The target was a PKD domain-containing protein from Nonomuraea zeae, possibly a single domain of it. Its site combined polar strand residues with loops bearing prolines and methionines.

Target sequence: MCIRERISILAIDLSAGPGQSDAAGCYMPPVHFQTSVESSRQGVWVSYAWLVDGKSVSSGRSWVPEDEYTAFVTSGQYMLKAGHHTVTLRVTSPSATSKSLSFDVCALETW

Starting antibody Fv: VH: EVQLQQSGAEVVRSGASVKLSCTASGFTFTIPYAHWVKQRPEKGLEWIGWIFSNGKAFYVPKFQGKATMTADTSSNTAYLQLSSLTSEDTAVYYCNAYLVNDFDVYQYWGQGTLVTVSA VL: DIVMTQSQKFMSTSVGDRVSITCKASQNIKNNLAWYQQKPGQSPKLMIYSATSRYTGVPDRFTGSGSGTDFTLTISNMQSEDLADYFCQQSYKLPLTFGAGTKLELK

Predicted structure:
């Protein structure tokens, strides 16, 4: 009897350059992403990649401690051009899943 | 070497104006915007505002009328002008910016410029 | 304005100790929190951004934690070069605001 490892990705948190908020409708670059990954098992590595607009921008793995059910996953900082973007966290191990966040980067002229 | 180089220390009379500069130098880079920060020993750090490469600026209300920020993209230089100087304007002023080289994003601070306002 | 409070102005420590510096925001700022180190006569240096992410070149002994309103900078295995003023800064809303700082001193 195999018990499948269940992985879920929590909401992706965006942080950005100083002086923006969700209420502004856009974010000031650079942008940075963080989330938690929940695992049905403790003491496992979570393998992942961050994609921005469909392109892989980084990859790595995060540890779920033996006394926890979550791993923190963070990205680098990205200076994205003004306009609409989508970030995706793709988890490949221990099981495949993904989660996306769409957001807008401010045009400098609007500030 | 990449750096933000600020203009030298200033000793100025009360009521006068002073213009400080902050120049980015080094390899090819882009500065989308720069910050100016005021520091006094007992007052801590105060954000003055930011200036974009197109010259548009945001000012914290207490600095509106006191500070004027400008930018010269041809020389990668940001400026801070302080007017109607009083003893409250005696401080170290820092510029801070993100420098972008292709995909790399770096945060730099200038070395600071001491402004001393004399009676 | 979002007020950033560092309740301790001074902390006495020794080389090798584990030190925790706290910062509290007057409202939820999510993870929009940075930690800066400043030594006398020097400009601030970014240590931690987005509450938990170490900036390039920052030693592993520096760890940021927290979210929302309560944040902590922890220095494990304290070194003499870590003696400095540490302050937090929120980037969630304008105007950008700083904590008053916590100065680490030798016992």
């Amino acid at each position: 009897m195999c018990i499948r490892e269940r992985i879920s990705i929590l909401a992706i948190d965006l942080s950005a350059g100083p002086g923006q908020s969700d209420a502004a409708g856009c974010y000031m670059p650079p942008v940075h992403f963080q989330t938690s990954v929940e695992s049905s098992r403790q003491g496992v590595w979570v393998s992942y990649a961050w994609l921005v607009d469909g392109k892989s921008v980084s990859s790595g793995r995060s540890w779920v401690p033996e006394d926890e059910y979550t791993a923190f996953v963070t990205s680098g900082q990205y200076m994205l051009k003004a306009g609409h973007h989508t970030v995706t966290l793709r988890v490949t191990s221990p099981s495949a899943t993904s989660k996306s966040l769409s957001f807008d980067v401010c045009a400098l002229e609007t500030w | 070497e990449v750096q933000l180089q600020q203009s030298g220390a200033e000793v100025v009379r009360s009521g006068a104006s002073v213009k400080l500069s902050c120049t980015a130098s080094g390899f090819t880079f882009t500065i989308p915007y720069a910050h100016w920060v005021k520091q006094r020993p007992e007052k801590g750090l105060e954000w003055i505002g930011w200036i974009f490469s197109n010259g548009k600026a945001f000012y914290v209300p207490k600095f509106q009328g006191k500070a004027t920020m400008t930018a010269d993209t041809s020389s990668n230089t940001a400026y801070l002008q302080l007017s109607s100087l009083t003893s409250e304007d005696t401080a170290v002023y820092y510029c801070n910016a993100y420098l972008v080289n292709d995909f790399d994003v770096y945060q730099y601070w200038g070395q600071g410029t001491l402004v001393t306002v004399s009676a | 304005d979002i007020v950033m409070t560092q309740s301790q102005k001074f902390m006495s420590t020794s080389v090798g100790d584990r030190v925790s510096i706290t910062c509290k925001a007057s409202q939820n700022i999510k993870n929009n929190l940075a930690w800066y180190q400043q030594k006398p006569g020097q400009s601030p240096k970014l240590m931690i951004y987005s509450a938990t992410s170490r900036y390039t070149g920052v030693p592993d002994r520096f760890t940021g934690s927290g979210s929302g309103t309560d944040f902590t900078l922890t220095i494990s295995n304290m070194q003499s070069e870590d003696l400095a003023d540490y302050f937090c800064q929120q980037s969630y809303k304008l105007p950008l605001t700083f904590g008053a700082g916590t100065k680490l001193e030798l016992k």

Every structure and binding effect described here was computed rather than measured. Numbering runs sequentially along each chain, and binder residues are marked heavy or light.

Initially, the heavy chain covered target Pro18, Met28, Pro30 and Met79, while the light chain hydrogen-bonded to target Ser15, His32 and Gln34.

## Mutant 1

The heavy Tyr33→Phe, light Asn31→Phe mutant looked like a worse predicted binder than the incumbent, the starting design. Heavy Tyr33 had hydrogen-bonded to the target Pro29 backbone, and light Asn31 to target Gln34. Phenylalanine side chains cannot make such bonds, a plausible cost, but no reliable pose emerged and neither edit was isolated.

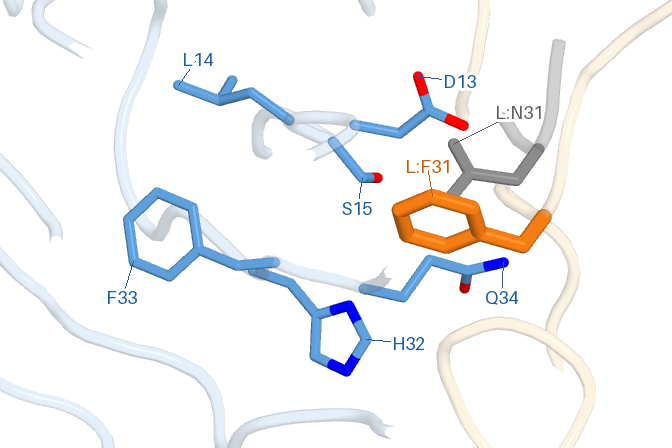
Light Asn31→Phe near target Asp13, Ser15 and Gln34, with the old side chain gray, the new one orange and target residues blue. Throughout, dashed lines are the polar contacts of just the one model drawn; the text goes by what most predictions agree on, which may be fewer bonds.

## Mutant 2

In the heavy Phe52→Tyr mutant, predicted binding was far weaker than in the incumbent. The phenylalanine had rested against target Met28, Leu108 and Trp111. An added hydroxyl may suit that hydrophobic patch poorly, although the mutant could not be placed with confidence.

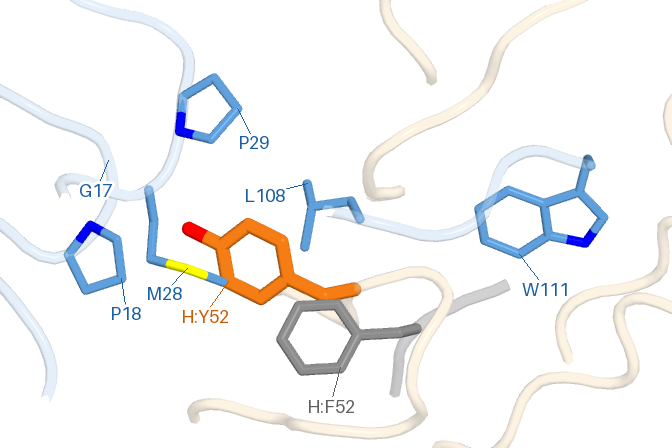
Heavy Phe52→Tyr near target Met28, Leu108 and Trp111.

## Mutant 3

With light Thr52→His in place, the binder appeared to roughly match the incumbent in modelled binding. This CDR-L2 position traded a hydrogen bond to target Gln34 for packing against target Phe72. Light Asn31 gained a bond to target Asp13, while light Ser50 lost its bond to target Ser15. The exchanges seemed to cancel, and the edit was not kept.

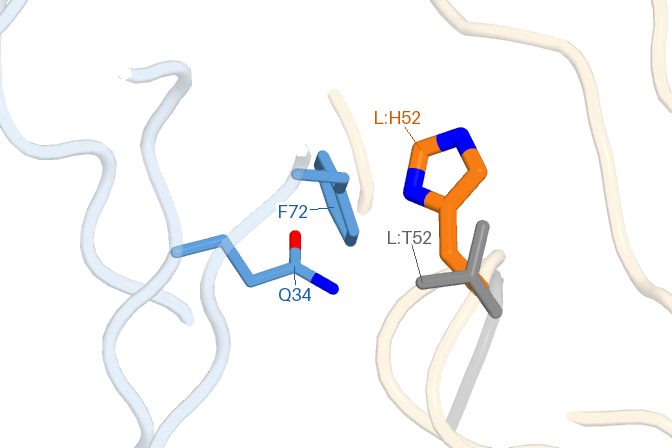
Light Thr52→His beside target Gln34 and Phe72.

## Mutant 4

Heavy Phe103→Ile and heavy Asp104→Glu were predicted to leave the binder better able to bind the target. Neither original CDR-H3 residue had engaged it steadily. The isoleucine settled against target Val57, Tyr78 and Leu80 and formed a backbone hydrogen bond with target Met79, whereas the glutamate only grazed target Gln77. The light chain also gained contacts with target Ser15 and Gln20.

A branched aliphatic side chain fitting a hydrophobic patch was the likelier explanation, though the edits were not separated. Both were carried forward.

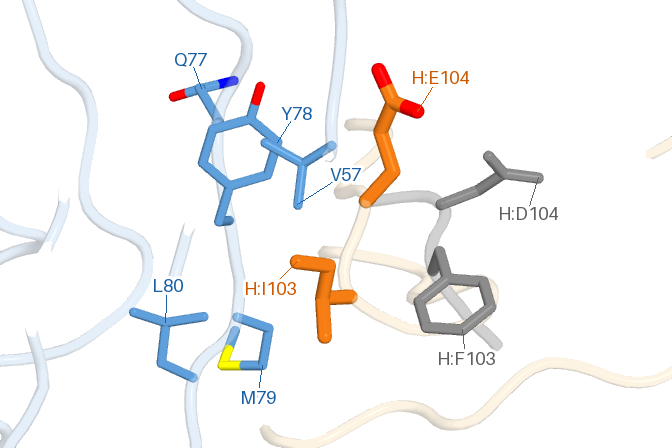
Heavy Phe103→Ile and Asp104→Glu with target Val57, Gln77, Tyr78, Met79 and Leu80.

## Mutant 5

Heavy Val105→Ala and heavy Tyr106→Arg were evaluated together, and the result was a tighter predicted binder than the incumbent. Alanine kept the valine's packing against target Pro30 and Gln77 and its backbone bond to the latter, but gave up target Tyr78 and Met79. Heavy position 106 made no lasting contact before or after, and light Ser53 gained a bond to target Thr74. These contacts did not clearly explain the gain. Both edits joined the incumbent.

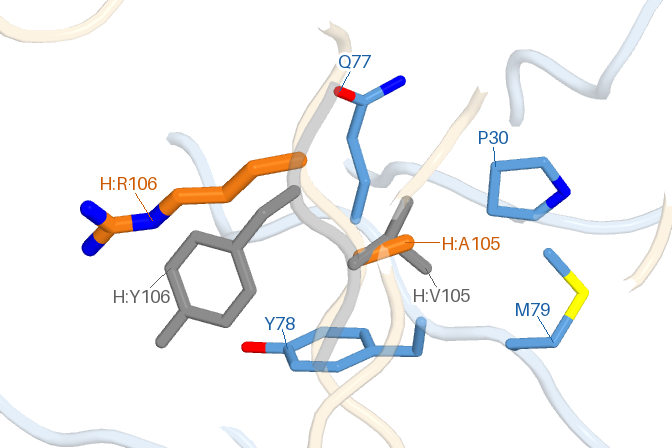
Heavy Val105→Ala and Tyr106→Arg with target Pro30, Gln77, Tyr78 and Met79.

## Mutant 6

Introducing light Tyr49→Arg and light Ser50→Asn gave a steep decline in predicted binding. The framework tyrosine had lain against target His32 and Gln77, and the serine had hydrogen-bonded to target Ser15, His32 and Gln34. This strand surface may prefer a flat ring beside a small hydroxyl, but there was no trustworthy pose to check that against.

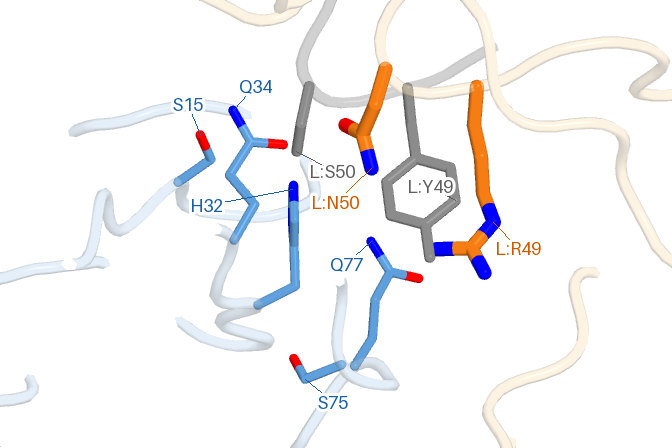
Light Tyr49→Arg and Ser50→Asn near target Ser15, His32, Gln34 and Gln77.

## Mutant 7

The heavy Ala105→Val reversion looked like a far worse predicted binder than the incumbent. Valine regained target Met79 but lacked the backbone bond to target Gln77. Nearby, heavy Ile103 lost target Val57 and Tyr78 and its backbone bond to target Met79.

This isolated the value of alanine in the incumbent, perhaps for letting the loop lie close. Valine had allowed those same contacts alongside heavy Tyr106, so its cost apparently depended on its neighbor.

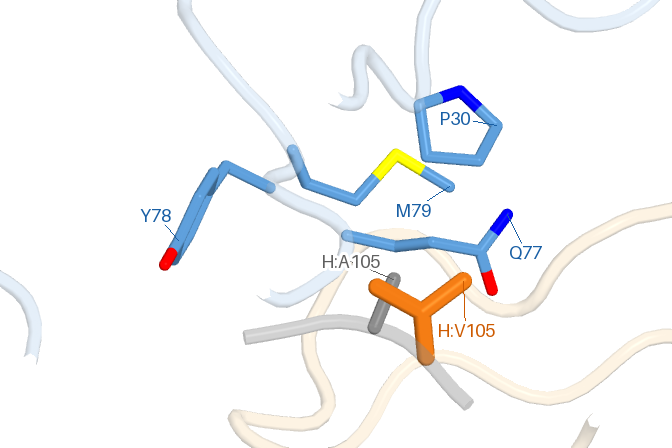
Heavy Ala105→Val with target Pro30, Gln77, Tyr78 and Met79.

## Mutant 8

In the light Ile29→Val mutant, computed binding was stronger than in the incumbent. Neither side chain touched the target consistently. Light Asn32 gained a hydrogen bond to the target Ala16 backbone, while bonds from heavy Lys56 to target Glu109 and from light Ser53 to target Thr74 disappeared. The smaller residue may have let CDR-L1 settle differently, an indirect effect the contacts could not establish. The edit was kept.

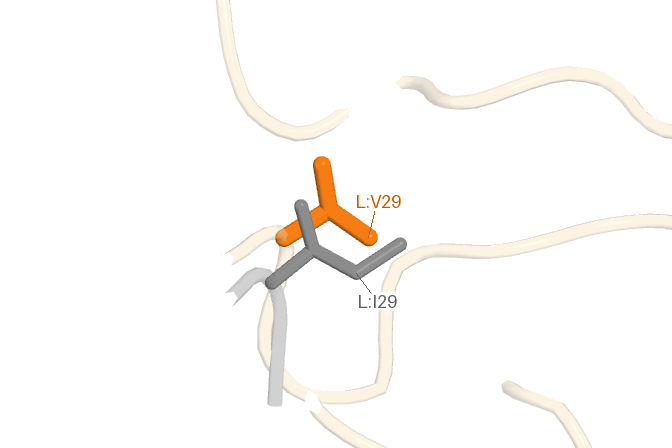
Light Ile29→Val, with no target residue near enough to draw.

## Mutant 9

With heavy Phe52→Ile and light Ser53→Arg in place, the binder was predicted to underperform the incumbent by a wide margin. It adopted a different pose, in which the isoleucine met target Pro30; the phenylalanine had met target Leu108. The arginine found no stable partner to replace the serine's bond to target Gln34. Either edit could have driven the rearrangement.

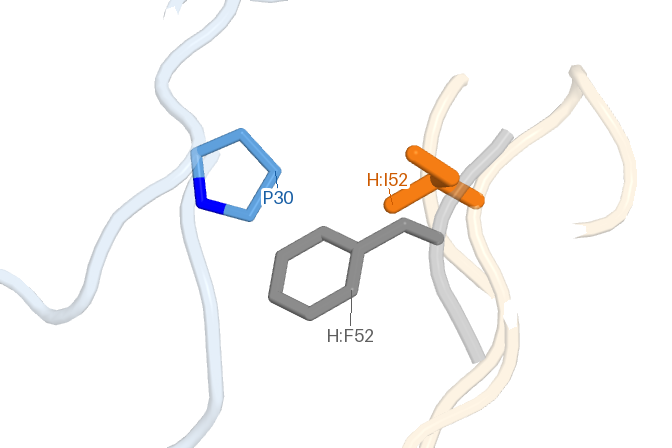
Heavy Phe52→Ile near target Pro30, with the earlier binder overlaid on the mutant's pose.

## Mutant 10

Heavy Pro32→Ala and heavy Phe58→Val were computed to leave the binder less able to bind than the incumbent. Alanine retained the proline's contact with target Met79, and valine brushed target Trp111 where phenylalanine had made no persistent contact. Heavy Tyr33 even gained packing against target Pro30, so the contacts left the decline unexplained.

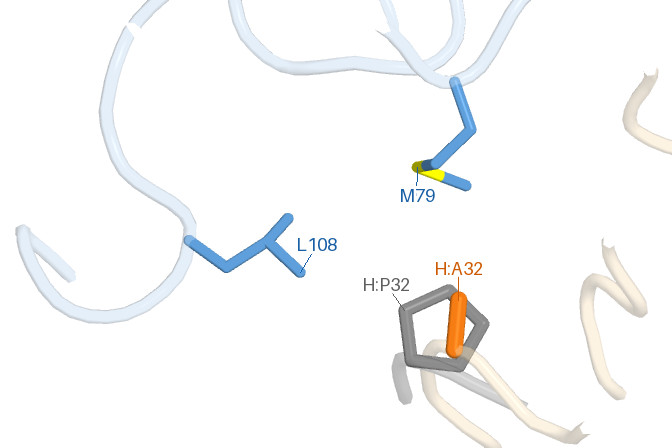
Heavy Pro32→Ala near target Met79 and Leu108.

## Mutant 11

Heavy Val100→Thr was evaluated alone and gave a much looser predicted binder than the incumbent. Both residues leaned on target Met79, but surrounding contacts shifted: heavy Tyr33 lost target Pro18 and Leu108, and heavy Ala105 moved its packing from target Gln77 to target Met79. Threonine has nearly valine's shape, which suggested that a hydroxyl beside the methionine was the problem.

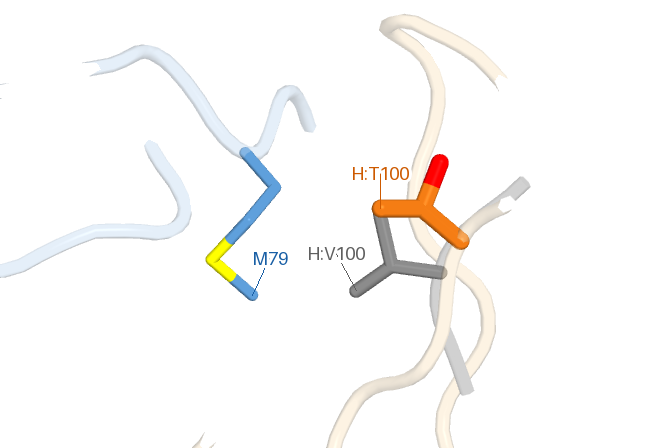
Heavy Val100→Thr beside target Met79.

## Mutant 12

Introducing heavy His35→Met and heavy Trp50→Gly brought a large drop in predicted binding. Methionine preserved the histidine's contact with target Pro18, but glycine lost the tryptophan's packing against target Pro18 and Met28. Light Ser91 also lost its packing on that proline. Removing the indole probably opened the pocket around it, although the methionine may have contributed.

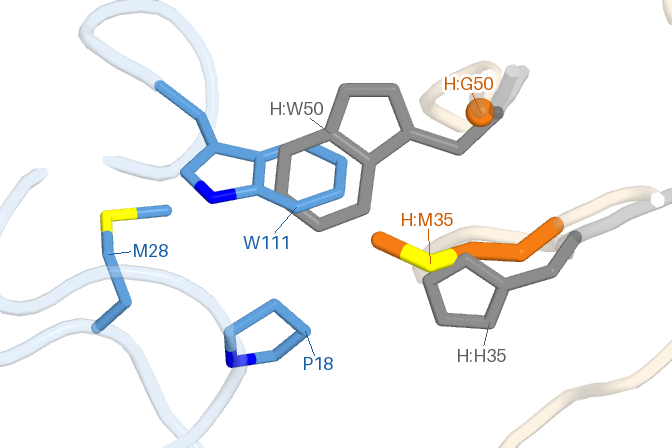
Heavy His35→Met and Trp50→Gly with target Pro18, Met28 and Trp111.

## Mutant 13

The heavy Phe52→Tyr, heavy Ile103→Met mutant looked far worse than the incumbent in computed binding. The original residues had covered target Leu108 and the target Val57, Tyr78 and Leu80 patch, respectively; the mutant's placement was uncertain. Since the tyrosine alone had been very costly earlier, this said little about methionine.

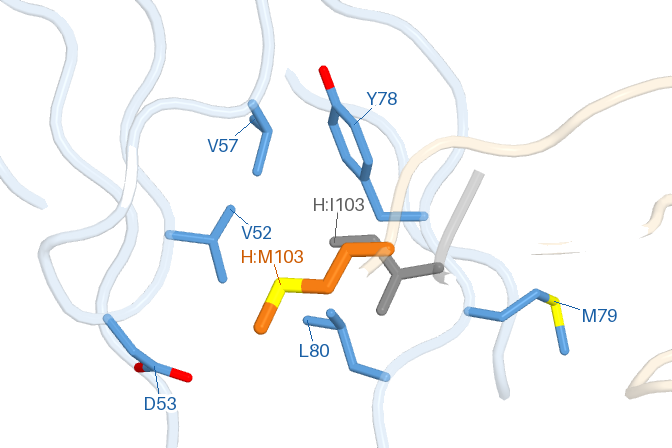
Heavy Ile103→Met near target Val57, Tyr78, Met79 and Leu80.

## Mutant 14

In the light Asn31→His mutant, modelled binding was weaker than in the incumbent. Asparagine had hydrogen-bonded to target Ser15, whereas histidine held no steady contact, and light Asn32 lost its bond to target Ala16. A ring seemed less suited to this polar spot than a compact amide, consistent with the earlier mutant carrying phenylalanine here.

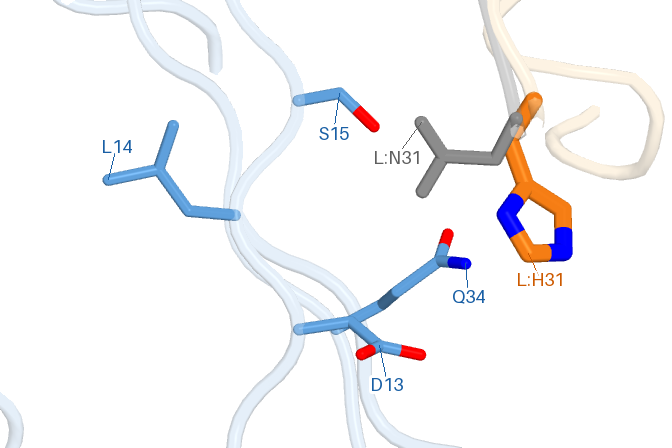
Light Asn31→His near target Asp13, Ser15 and Gln34.

## Mutant 15

With heavy Tyr98→Gln and heavy Ile103→Val in place, the binder was predicted to fall far short of the incumbent. The tyrosine had packed against target Pro30 and hydrogen-bonded to target Gln77, while the isoleucine had reached target Val57, Tyr78 and Leu80. Both edits removed nonpolar surface from CDR-H3, a possible cause, but no dependable pose showed which mattered.

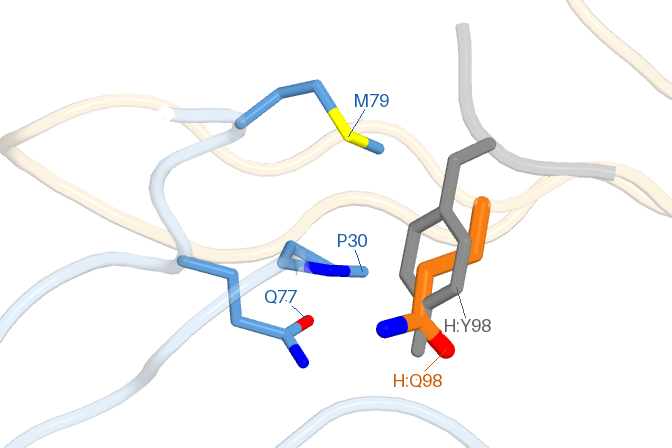
Heavy Tyr98→Gln near target Pro30, Gln77 and Met79, with the mutant overlaid on the earlier pose.

## Mutant 16

Heavy Ile103→Phe and heavy Ala105→Val were predicted to leave the binder much less able to bind than the incumbent. The replaced residues had made backbone bonds with target Met79 and Gln77, and the mutant had no convincing pose. Extra bulk may have hindered that close approach. The starting design had accommodated both larger residues, so context probably mattered again.

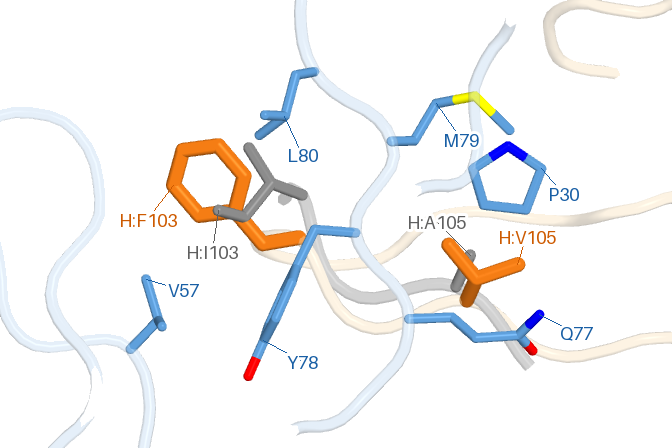
Heavy Ile103→Phe and Ala105→Val with target Pro30, Val57, Gln77 and Met79.

## The resulting design

The best design was mutant 8, carrying heavy Phe103→Ile, Asp104→Glu, Val105→Ala and Tyr106→Arg, plus light Ile29→Val. It was predicted to bind far better than the start, with moderate confidence in its interface.

Final sequence: VH: EVQLQQSGAEVVRSGASVKLSCTASGFTFTIPYAHWVKQRPEKGLEWIGWIFSNGKAFYVPKFQGKATMTADTSSNTAYLQLSSLTSEDTAVYYCNAYLVNDIEARQYWGQGTLVTVSA VL: DIVMTQSQKFMSTSVGDRVSITCKASQNVKNNLAWYQQKPGQSPKLMIYSATSRYTGVPDRFTGSGSGTDFTLTISNMQSEDLADYFCQQSYKLPLTFGAGTKLELK

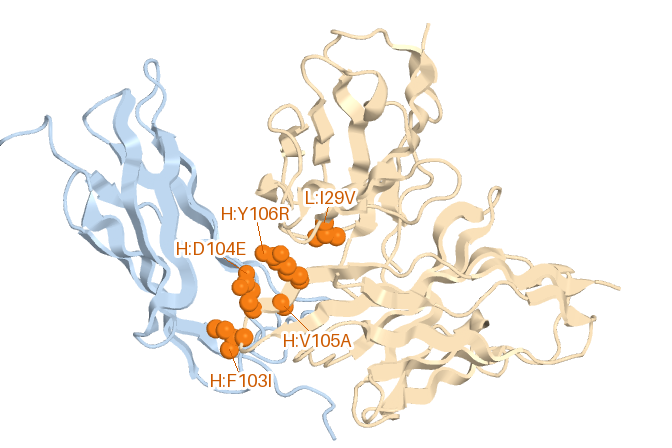
The final complex, with the target pale blue, the binder pale orange and side chains changed from the start as orange spheres.

## What this target wanted

The predictions favored a CDR-H3 whose backbone paired with target Gln77 and Met79, with aliphatic heavy Ile103 on the hydrophobic patch, small heavy Ala105 and nonpolar heavy Val100. They also favored aromatic heavy Tyr33, Trp50, Phe52 and Tyr98 around target Pro18, Met28, Pro30 and Leu108, though only heavy Phe52 was tested alone.

On the polar strands, they favored compact hydrogen-bonding light Asn31, with light Val29 behind it and, less certainly, light Tyr49 and Ser50. They disfavored hydroxyls at heavy 52 and 100, extra bulk at heavy 105 in the final loop, and rings at light 31.